The target was the bacterial thiamine biosynthesis protein ThiS: MNNMNTAPQDTIQVNGHPVPLTEGLSVADAVADLTGRDITAAGRAADGRPLGIAVALDHAVVPRSRWSDTLLEANQTVEIVTAVQGG

The starting binder was a nanobody (VHH) of 124 residues: QVQLQQSGGGLVQAGGSLRLSCAASGRNLRRVNMGWFRQAPGKEREFVGGILGSDGSTTYADSVRGRFTISRDDAKATVYLQMNSLKPEDTAVYYCATRPGFTINESESFYSIWGQGTQVTVSS

In silico complex, binder last:
Amino acid sequence: MNNMNTAPQDTIQVNGHPVPLTEGLSVADAVADLTGRDITAAGRAADGRPLGIAVALDHAVVPRSRWSDTLLEANQTVEIVTAVQGG
Amino acid sequence: QVQLQQSGGGLVQAGGSLRLSCAASGRNLRRVNMGWFRQAPGKEREFVGGILGSDGSTTYADSVRGRFTISRDDAKATVYLQMNSLKPEDTAVYYCATRPGFTINESESFYSIWGQGTQVTVSS
Repeated sequence: MNNMNTAPQDTIQVNGHPVPLTEGLSVADAVADLTGRDITAAGRAADGRPLGIAVALDHAVVPRSRWSDTLLEANQTVEIVTAVQGG
Repeated sequence: QVQLQQSGGGLVQAGGSLRLSCAASGRNLRRVNMGWFRQAPGKEREFVGGILGSDGSTTYADSVRGRFTISRDDAKATVYLQMNSLKPEDTAVYYCATRPGFTINESESFYSIWGQGTQVTVSS
């Protein structure tokens, strides 16, 4: 009989902390959860204020326009860091 | 194709109870987070409560805490909203929705898949 072992829940790393990987989790979703900011499909704060952050996925920058279209996969690392304004 | 199917609802007198259902057929509820929202006539849609997929923990808006309970049946892929001690102020269309994040979020903008809505009317 196939025994359902207690396989670990799939996770990702967000700023060094493991979190559960959920169905359809995007970079935009991770940013929203970490910052507490409403994030639009274009990767902008819904309140119109600058976000001041940059995102790397597995050490590669994810441009803001791709946050909502970039889905996360098990064992990936998301780093959300302060970005230079205007740069 | 409908991904969230709501049922339950209807007319009930104040003090009564109703249970709303939100079926997410074919989905693993441990991999999604579910929220309940409501919209009264002439008002903005507001958060009611939610359940986190990973551990089943729940969060409620202050206006319903202690009266509403969210539960789920993983085998049926269904989330429930048990509404007790209903008040006329609870009259609204109730919606279930899912979000992929790793927290329960009270802002509707973080939810991507929505049920069709279920009317709840509480008479005095």

The site on ThiS ran from a strand bearing Val19 and Pro20, through a loop containing Thr22, Glu23 and Leu25, into a helix carrying Asp29 and Asp33, and on to Asp38 in the next loop. It thus mixed nonpolar and acidic side chains. The nanobody's CDR1 loop met target Glu23, its CDR2 touched target Pro20 through Ser54, and its CDR3 covered the rest. Residues are numbered sequentially along each chain, without an antibody numbering scheme.

All structures here were predicted, and all changes in binding were computed from them rather than measured. Each design was made from, and compared with, the best one so far, called the parent.

## Design 1: F102R/S107V

The CDR3 pair F102R/S107V scored below the starting nanobody. Binder Phe102 had rested against target Val19, Pro20, Leu25, Ala30 and Asp33, whereas binder Ser107 had no steady contact. The variant could not be placed confidently on ThiS. Putting a charge into a largely nonpolar patch was a plausible cause, although the two mutations were not separated.

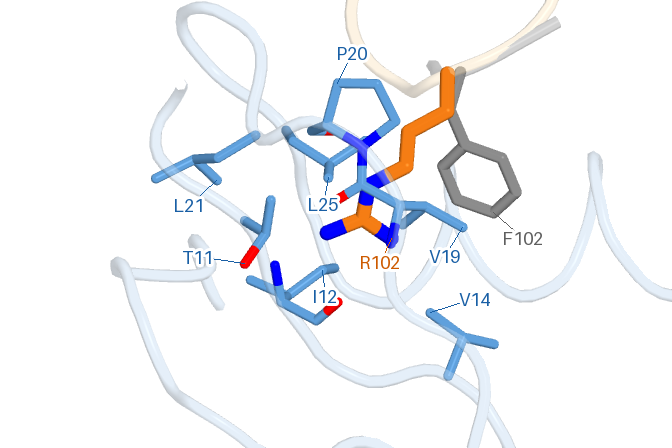
F102R laid onto the parent's pose near target Val19, Pro20 and Leu25, with the old side chain gray, the new one orange and target residues blue. Each close-up shows one of several predicted models, with close polar atoms joined by dashes; the text counts only contacts that most of the models share.

## Design 2: F102W

With F102W the modelled interface improved, and this design became the parent. Binder Trp102 kept the packing partners of phenylalanine and its backbone hydrogen bond to target Asp33, and also reached target Val14. The larger indole ring probably covered the nonpolar patch more fully.

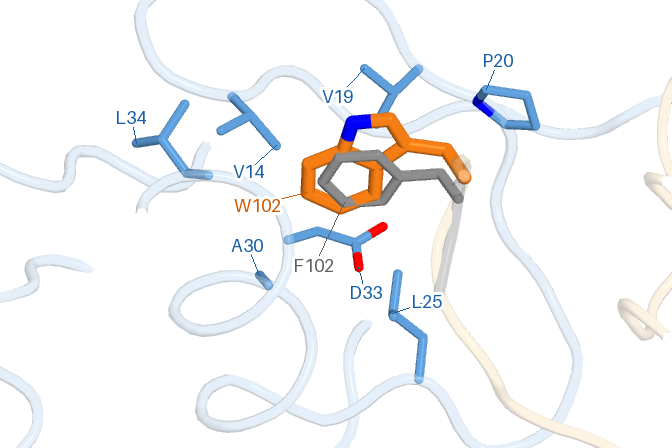
F102W among target Val14, Val19, Pro20, Leu25, Ala30 and Asp33.

## Design 3: P100D

P100D, in CDR3, was predicted to diminish binding greatly. Binder Pro100 had lain against target Leu25 and Asp29, but with aspartate no reliable pose emerged. Proline offers a compact nonpolar ring and restricts the backbone, and losing either property may have unsettled the loop.

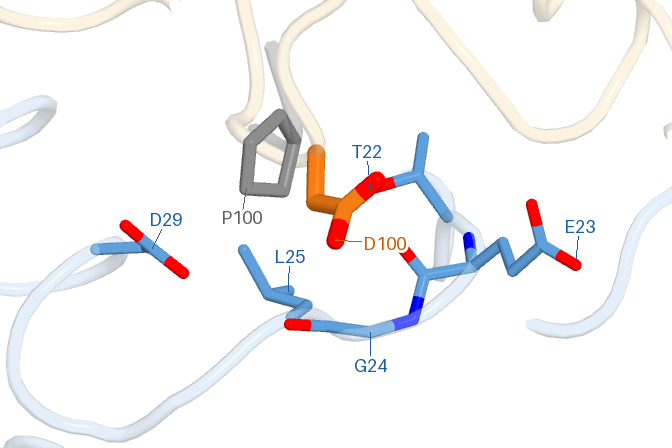
P100D overlaid on the parent's pose beside target Leu25 and Asp29.

## Design 4: S112K

The CDR3 mutation S112K was superior by the score and was kept. Binder Ser112 had made no lasting contact, while Lys112 formed a salt bridge with target Asp29. Lysine apparently supplied both the reach and the positive charge to engage this carboxylate on the helix.

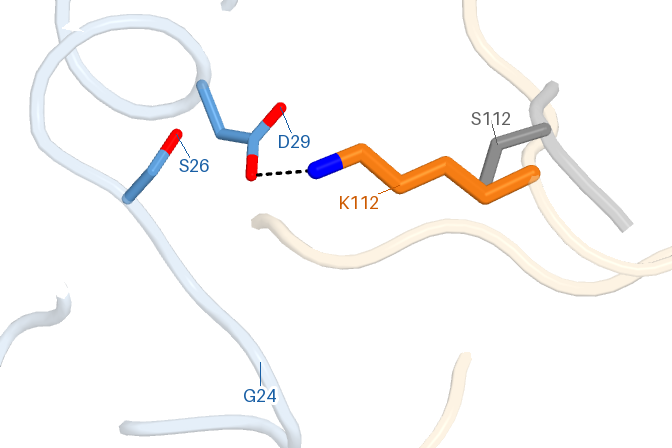
S112K with target Gly24, Ser26 and Asp29.

## Design 5: P100F/T103R

The modelled interface deteriorated sharply with P100F/T103R, both in CDR3. In the parent, Pro100 fitted against target Gly24, Leu25 and Asp29, and binder Thr103 touched target Asp33 and hydrogen-bonded to it through side chain and backbone. The variant had no trustworthy pose. Loss of the proline may again have mattered, but the arginine could have shared the blame.

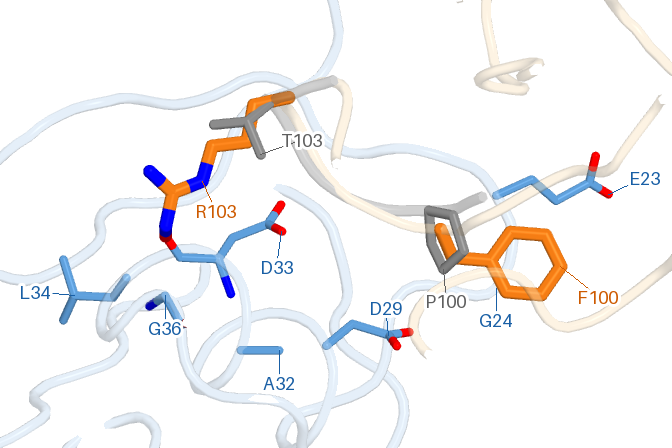
P100F/T103R near target Gly24, Asp29 and Asp33.

## Design 6: T103V/N105R

T103V/N105R, also in CDR3, was predicted to boost binding, and both mutations were carried forward. Binder Val103 still leaned on target Asp33 but lacked the hydrogen bonds that threonine had made. Where binder Asn105 had had no steady partner, Arg105 lay against target Asp33, formed a salt bridge with it, and hydrogen-bonded to the backbone of target Ala32 and Asp33.

A guanidinium group suits the end of an acidic helix, where carboxylates and backbone carbonyls lie close together. That made arginine the likelier source of the gain, though neither mutation was tested alone.

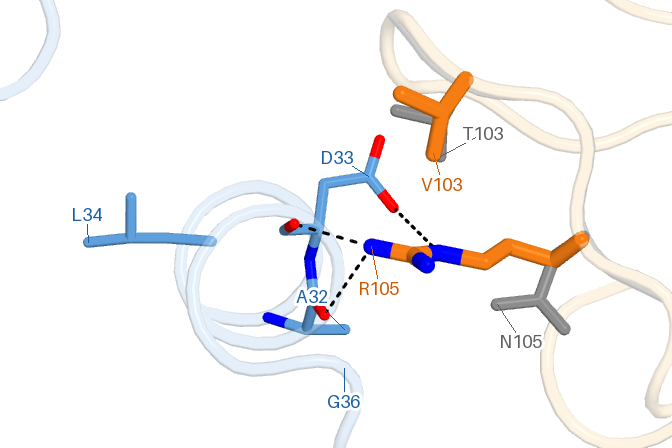
T103V/N105R beside target Ala32, Asp33 and Gly36.

## Design 7: N33T

N33T, in CDR1, was inferior by the score and was dropped. Binder Asn33 had only grazed target Thr22, and Thr33 made no steady contact. Contacts also shifted in CDR3: binder Gly101 lost its backbone hydrogen bond to target Thr22, while binder Pro100 gained such a bond but came away from target Leu25. The asparagine may therefore have helped indirectly, by positioning the neighboring loop.

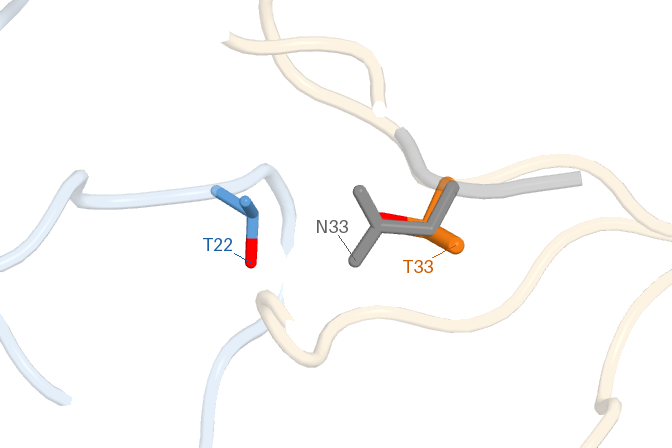
N33T next to target Thr22.

## Design 8: R31L/V32Y

The CDR1 pair R31L/V32Y scored above the parent and replaced it. Binder Leu31 preserved the main-chain hydrogen bond with target Glu23, and binder Tyr32 packed against that glutamate as valine had. The salt bridges from binder Arg31 to target Asp10 and from binder Arg27 to target Glu23 both disappeared. These contacts did not explain the gain. Tyrosine's broader face may have packed better, but its effect was not isolated.

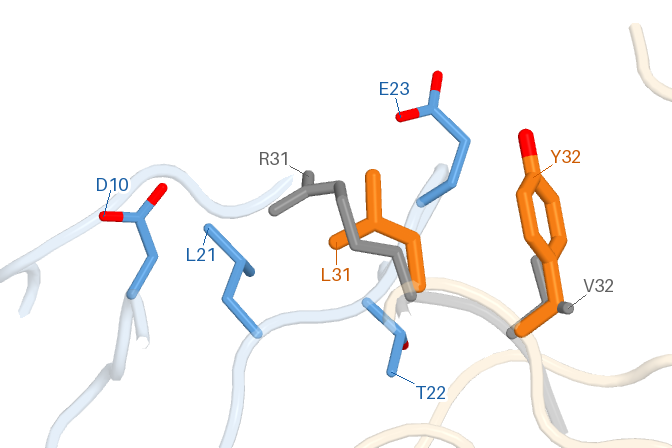
R31L/V32Y with target Asp10, Thr22 and Glu23.

## Design 9: Y32K

Y32K was predicted to be harmful, so tyrosine stayed. Binder Lys32 exchanged the ring's packing against target Glu23 for a salt bridge, and binder Leu31 now pressed on the glutamate as well. An exposed ion pair must compete with water, and this one seemingly did not repay the loss of the aromatic surface.

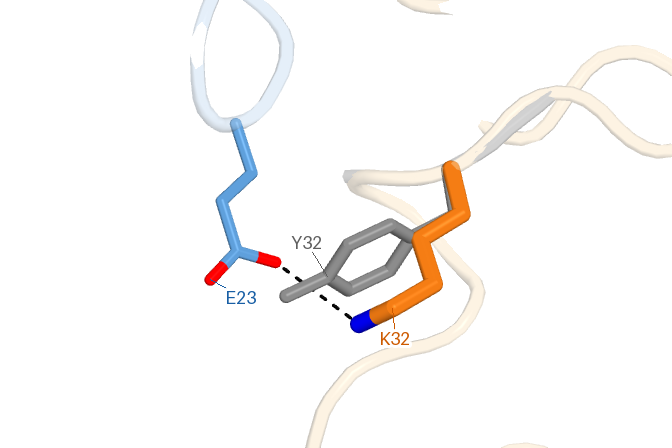
Y32K beside target Glu23.

## Design 10: P100L

P100L scored far below the parent. In place of binder Pro100's fit against target Gly24, Leu25 and Asp29, there was no dependable placement of the nanobody. Since leucine is also nonpolar, the result suggested that the position depended on proline's shape or backbone constraint more than on hydrophobicity alone.

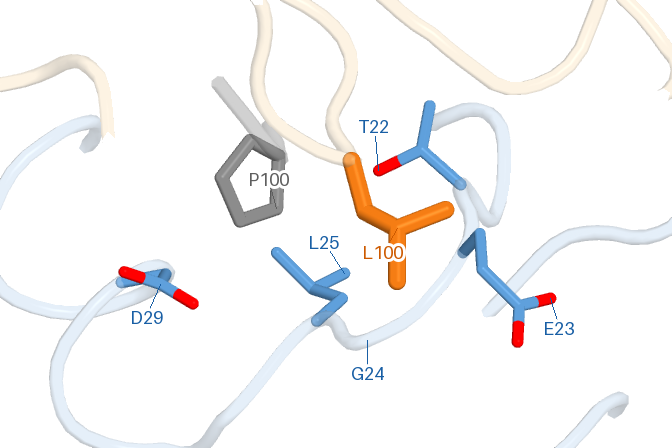
P100L superimposed on the parent's pose near target Gly24, Leu25 and Asp29.

## Design 11: F110L

F110L, in CDR3, was predicted to be helpful and entered the parent. Binder Phe110 had contacted target Ala32, Arg37 and Asp38, of which Leu110 retained only Asp38. Nearby, binder Val103 gained a backbone hydrogen bond to target Asp33, and binder Arg105 settled against target Gly36, bonding to its backbone instead of that of Asp33. Binder Ser109 lost a hydrogen bond to target Asp38. The smaller side chain perhaps let the loop seat better around the end of the helix.

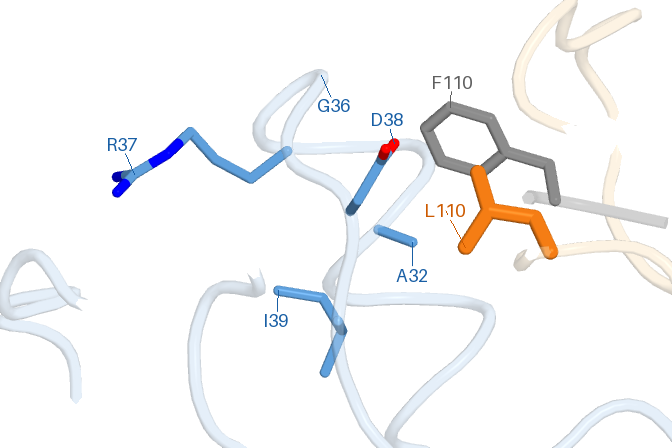
F110L with target Ala32, Gly36, Arg37 and Asp38.

## Design 12: R30K/P100N

R30K/P100N, spanning CDR1 and CDR3, was markedly inferior by the score. Binder Arg30 had hydrogen-bonded to the backbone of target Ala7 and, through its own backbone, to target Gln9. The variant's pose was too uncertain to show what became of these bonds or of the packing at binder position 100. The earlier proline replacements pointed to P100N as a sufficient cause, without clearing R30K.

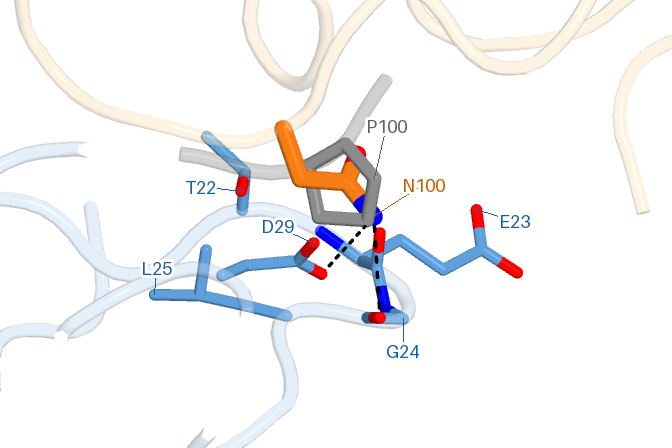
P100N near target Gly24, Leu25 and Asp29.

## Design 13: Y32S

With Y32S the modelled interface deteriorated severely. Binder Tyr32 had rested on target Glu23, whereas Ser32 found no steady partner, and binder Trp102 also lost its contact with target Pro20. Serine was probably too short to reach the glutamate. Lysine, which had still engaged it, had been less costly.

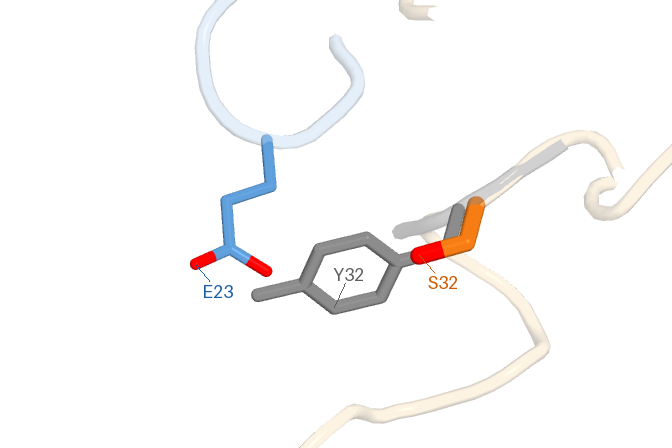
Y32S beside target Glu23.

## Design 14: R99K/P100T

The adjacent CDR3 mutations R99K/P100T were predicted to be very harmful. Binder Arg99 had formed a salt bridge with target Asp33, next to the proline's contacts with the target loop and helix. No convincing pose was found for the variant. Lysine preserved the charge, but threonine could not reproduce proline's ring, a likely liability even though either mutation might have contributed.

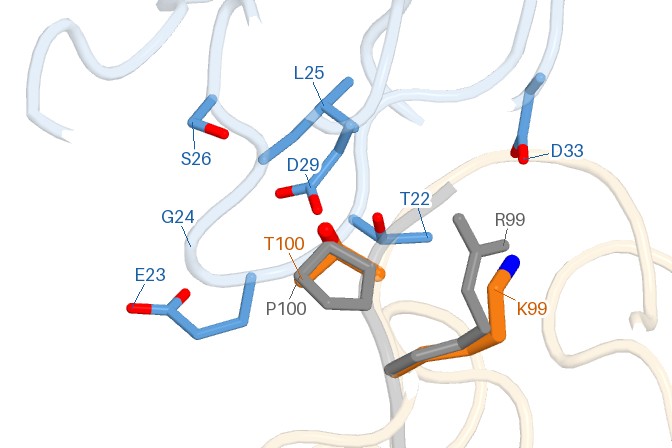
R99K/P100T laid onto the parent's pose near target Gly24, Leu25, Asp29 and Asp33.

## Design 15: R99M

R99M was predicted to diminish binding substantially. Binder Met99 made no steady contact, so the salt bridge from this position to target Asp33 was gone, and binder Leu110 also parted from target Asp38. Methionine is long and flexible but neutral, which suggested that arginine's charged tip was what counted.

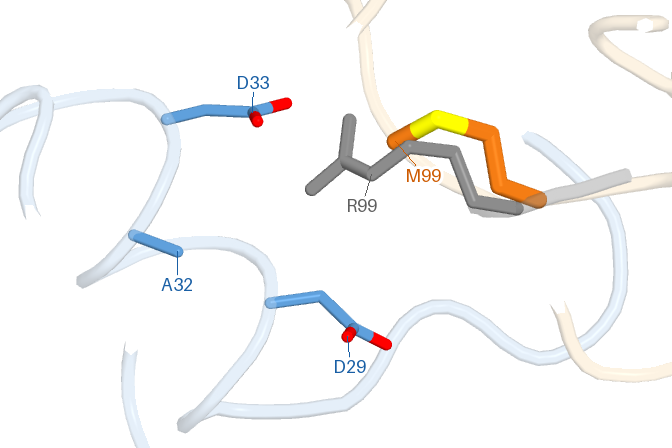
R99M with target Asp29, Ala32 and Asp33.

## Design 16: R30N/R99K

R30N/R99K scored far below the parent, which was retained. Binder Asn30 only brushed target Ala7 and Gln9, where arginine had made hydrogen bonds. Binder Lys99 kept the salt bridge to target Asp33, but binder Arg105 lost its own and moved a hydrogen bond from the backbone of target Ala32 to that of Asp33. Binder Pro100 also left target Gly24.

Renewed links from binder Arg27 to target Glu23 and from binder Ser109 to target Asp38 did not compensate. The cost could have come from the looser CDR1 contact, the CDR3 rearrangement, or both.

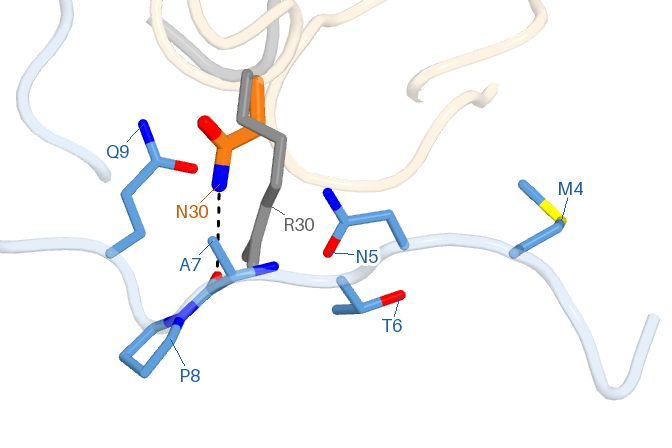
R30N beside target Ala7, Pro8 and Gln9.

## The final design

The best design overall was design 11, which carried R31L/V32Y/F102W/T103V/N105R/F110L/S112K. It scored far above the starting nanobody, and its interface was predicted with confidence.

Its sequence was: QVQLQQSGGGLVQAGGSLRLSCAASGRNLRLYNMGWFRQAPGKEREFVGGILGSDGSTTYADSVRGRFTISRDDAKATVYLQMNSLKPEDTAVYYCATRPGWVIRESESLYKIWGQGTQVTVSS

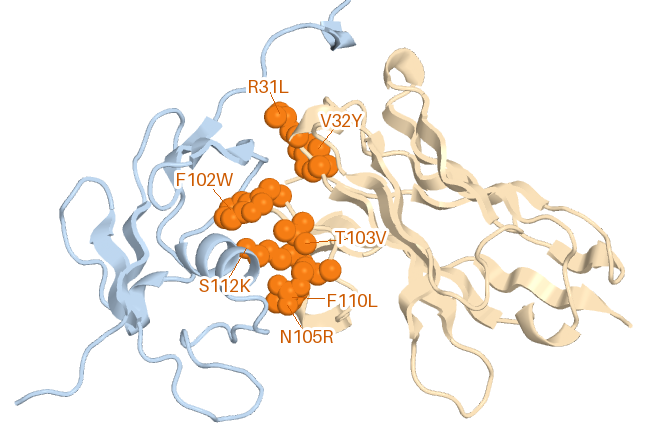
The whole final complex, with ThiS pale blue, the nanobody pale orange and the side chains that differ from the start as orange spheres.

## What ThiS asked of a binder

The predictions favored a CDR3 with a nonpolar center and positive charges around it. At binder position 102, a large aromatic side chain, tryptophan ahead of phenylalanine, suited the patch around target Val14, Val19, Pro20 and Ala30. Binder position 100 called for proline, beside the backbone hydrogen bond from Gly101 to target Thr22. Long basic side chains matched the acidic helix and the loop after it: binder Arg99 paired with target Asp33, binder Lys112 with target Asp29, and binder Arg105 with target Asp33 and Asp38. At binder position 110, leucine was preferred to the bulkier phenylalanine.

In CDR1, the favored arrangement had Tyr32 lying against target Glu23, the backbone of binder Leu31 bonded to that same residue, and the binder's Arg30 and Asn33 left in place. The evidence for Arg30, Leu31, Val103 and Arg105 of the binder came only from paired mutations.

The predictions argued against replacing binder Pro100, removing the charge of Arg99 or shrinking Tyr32 to serine, and, less certainly, against a charge at position 102. Nor did they reward every salt bridge: lysine helped opposite target Asp29, where it added a contact, but not opposite target Glu23, where it displaced an aromatic ring.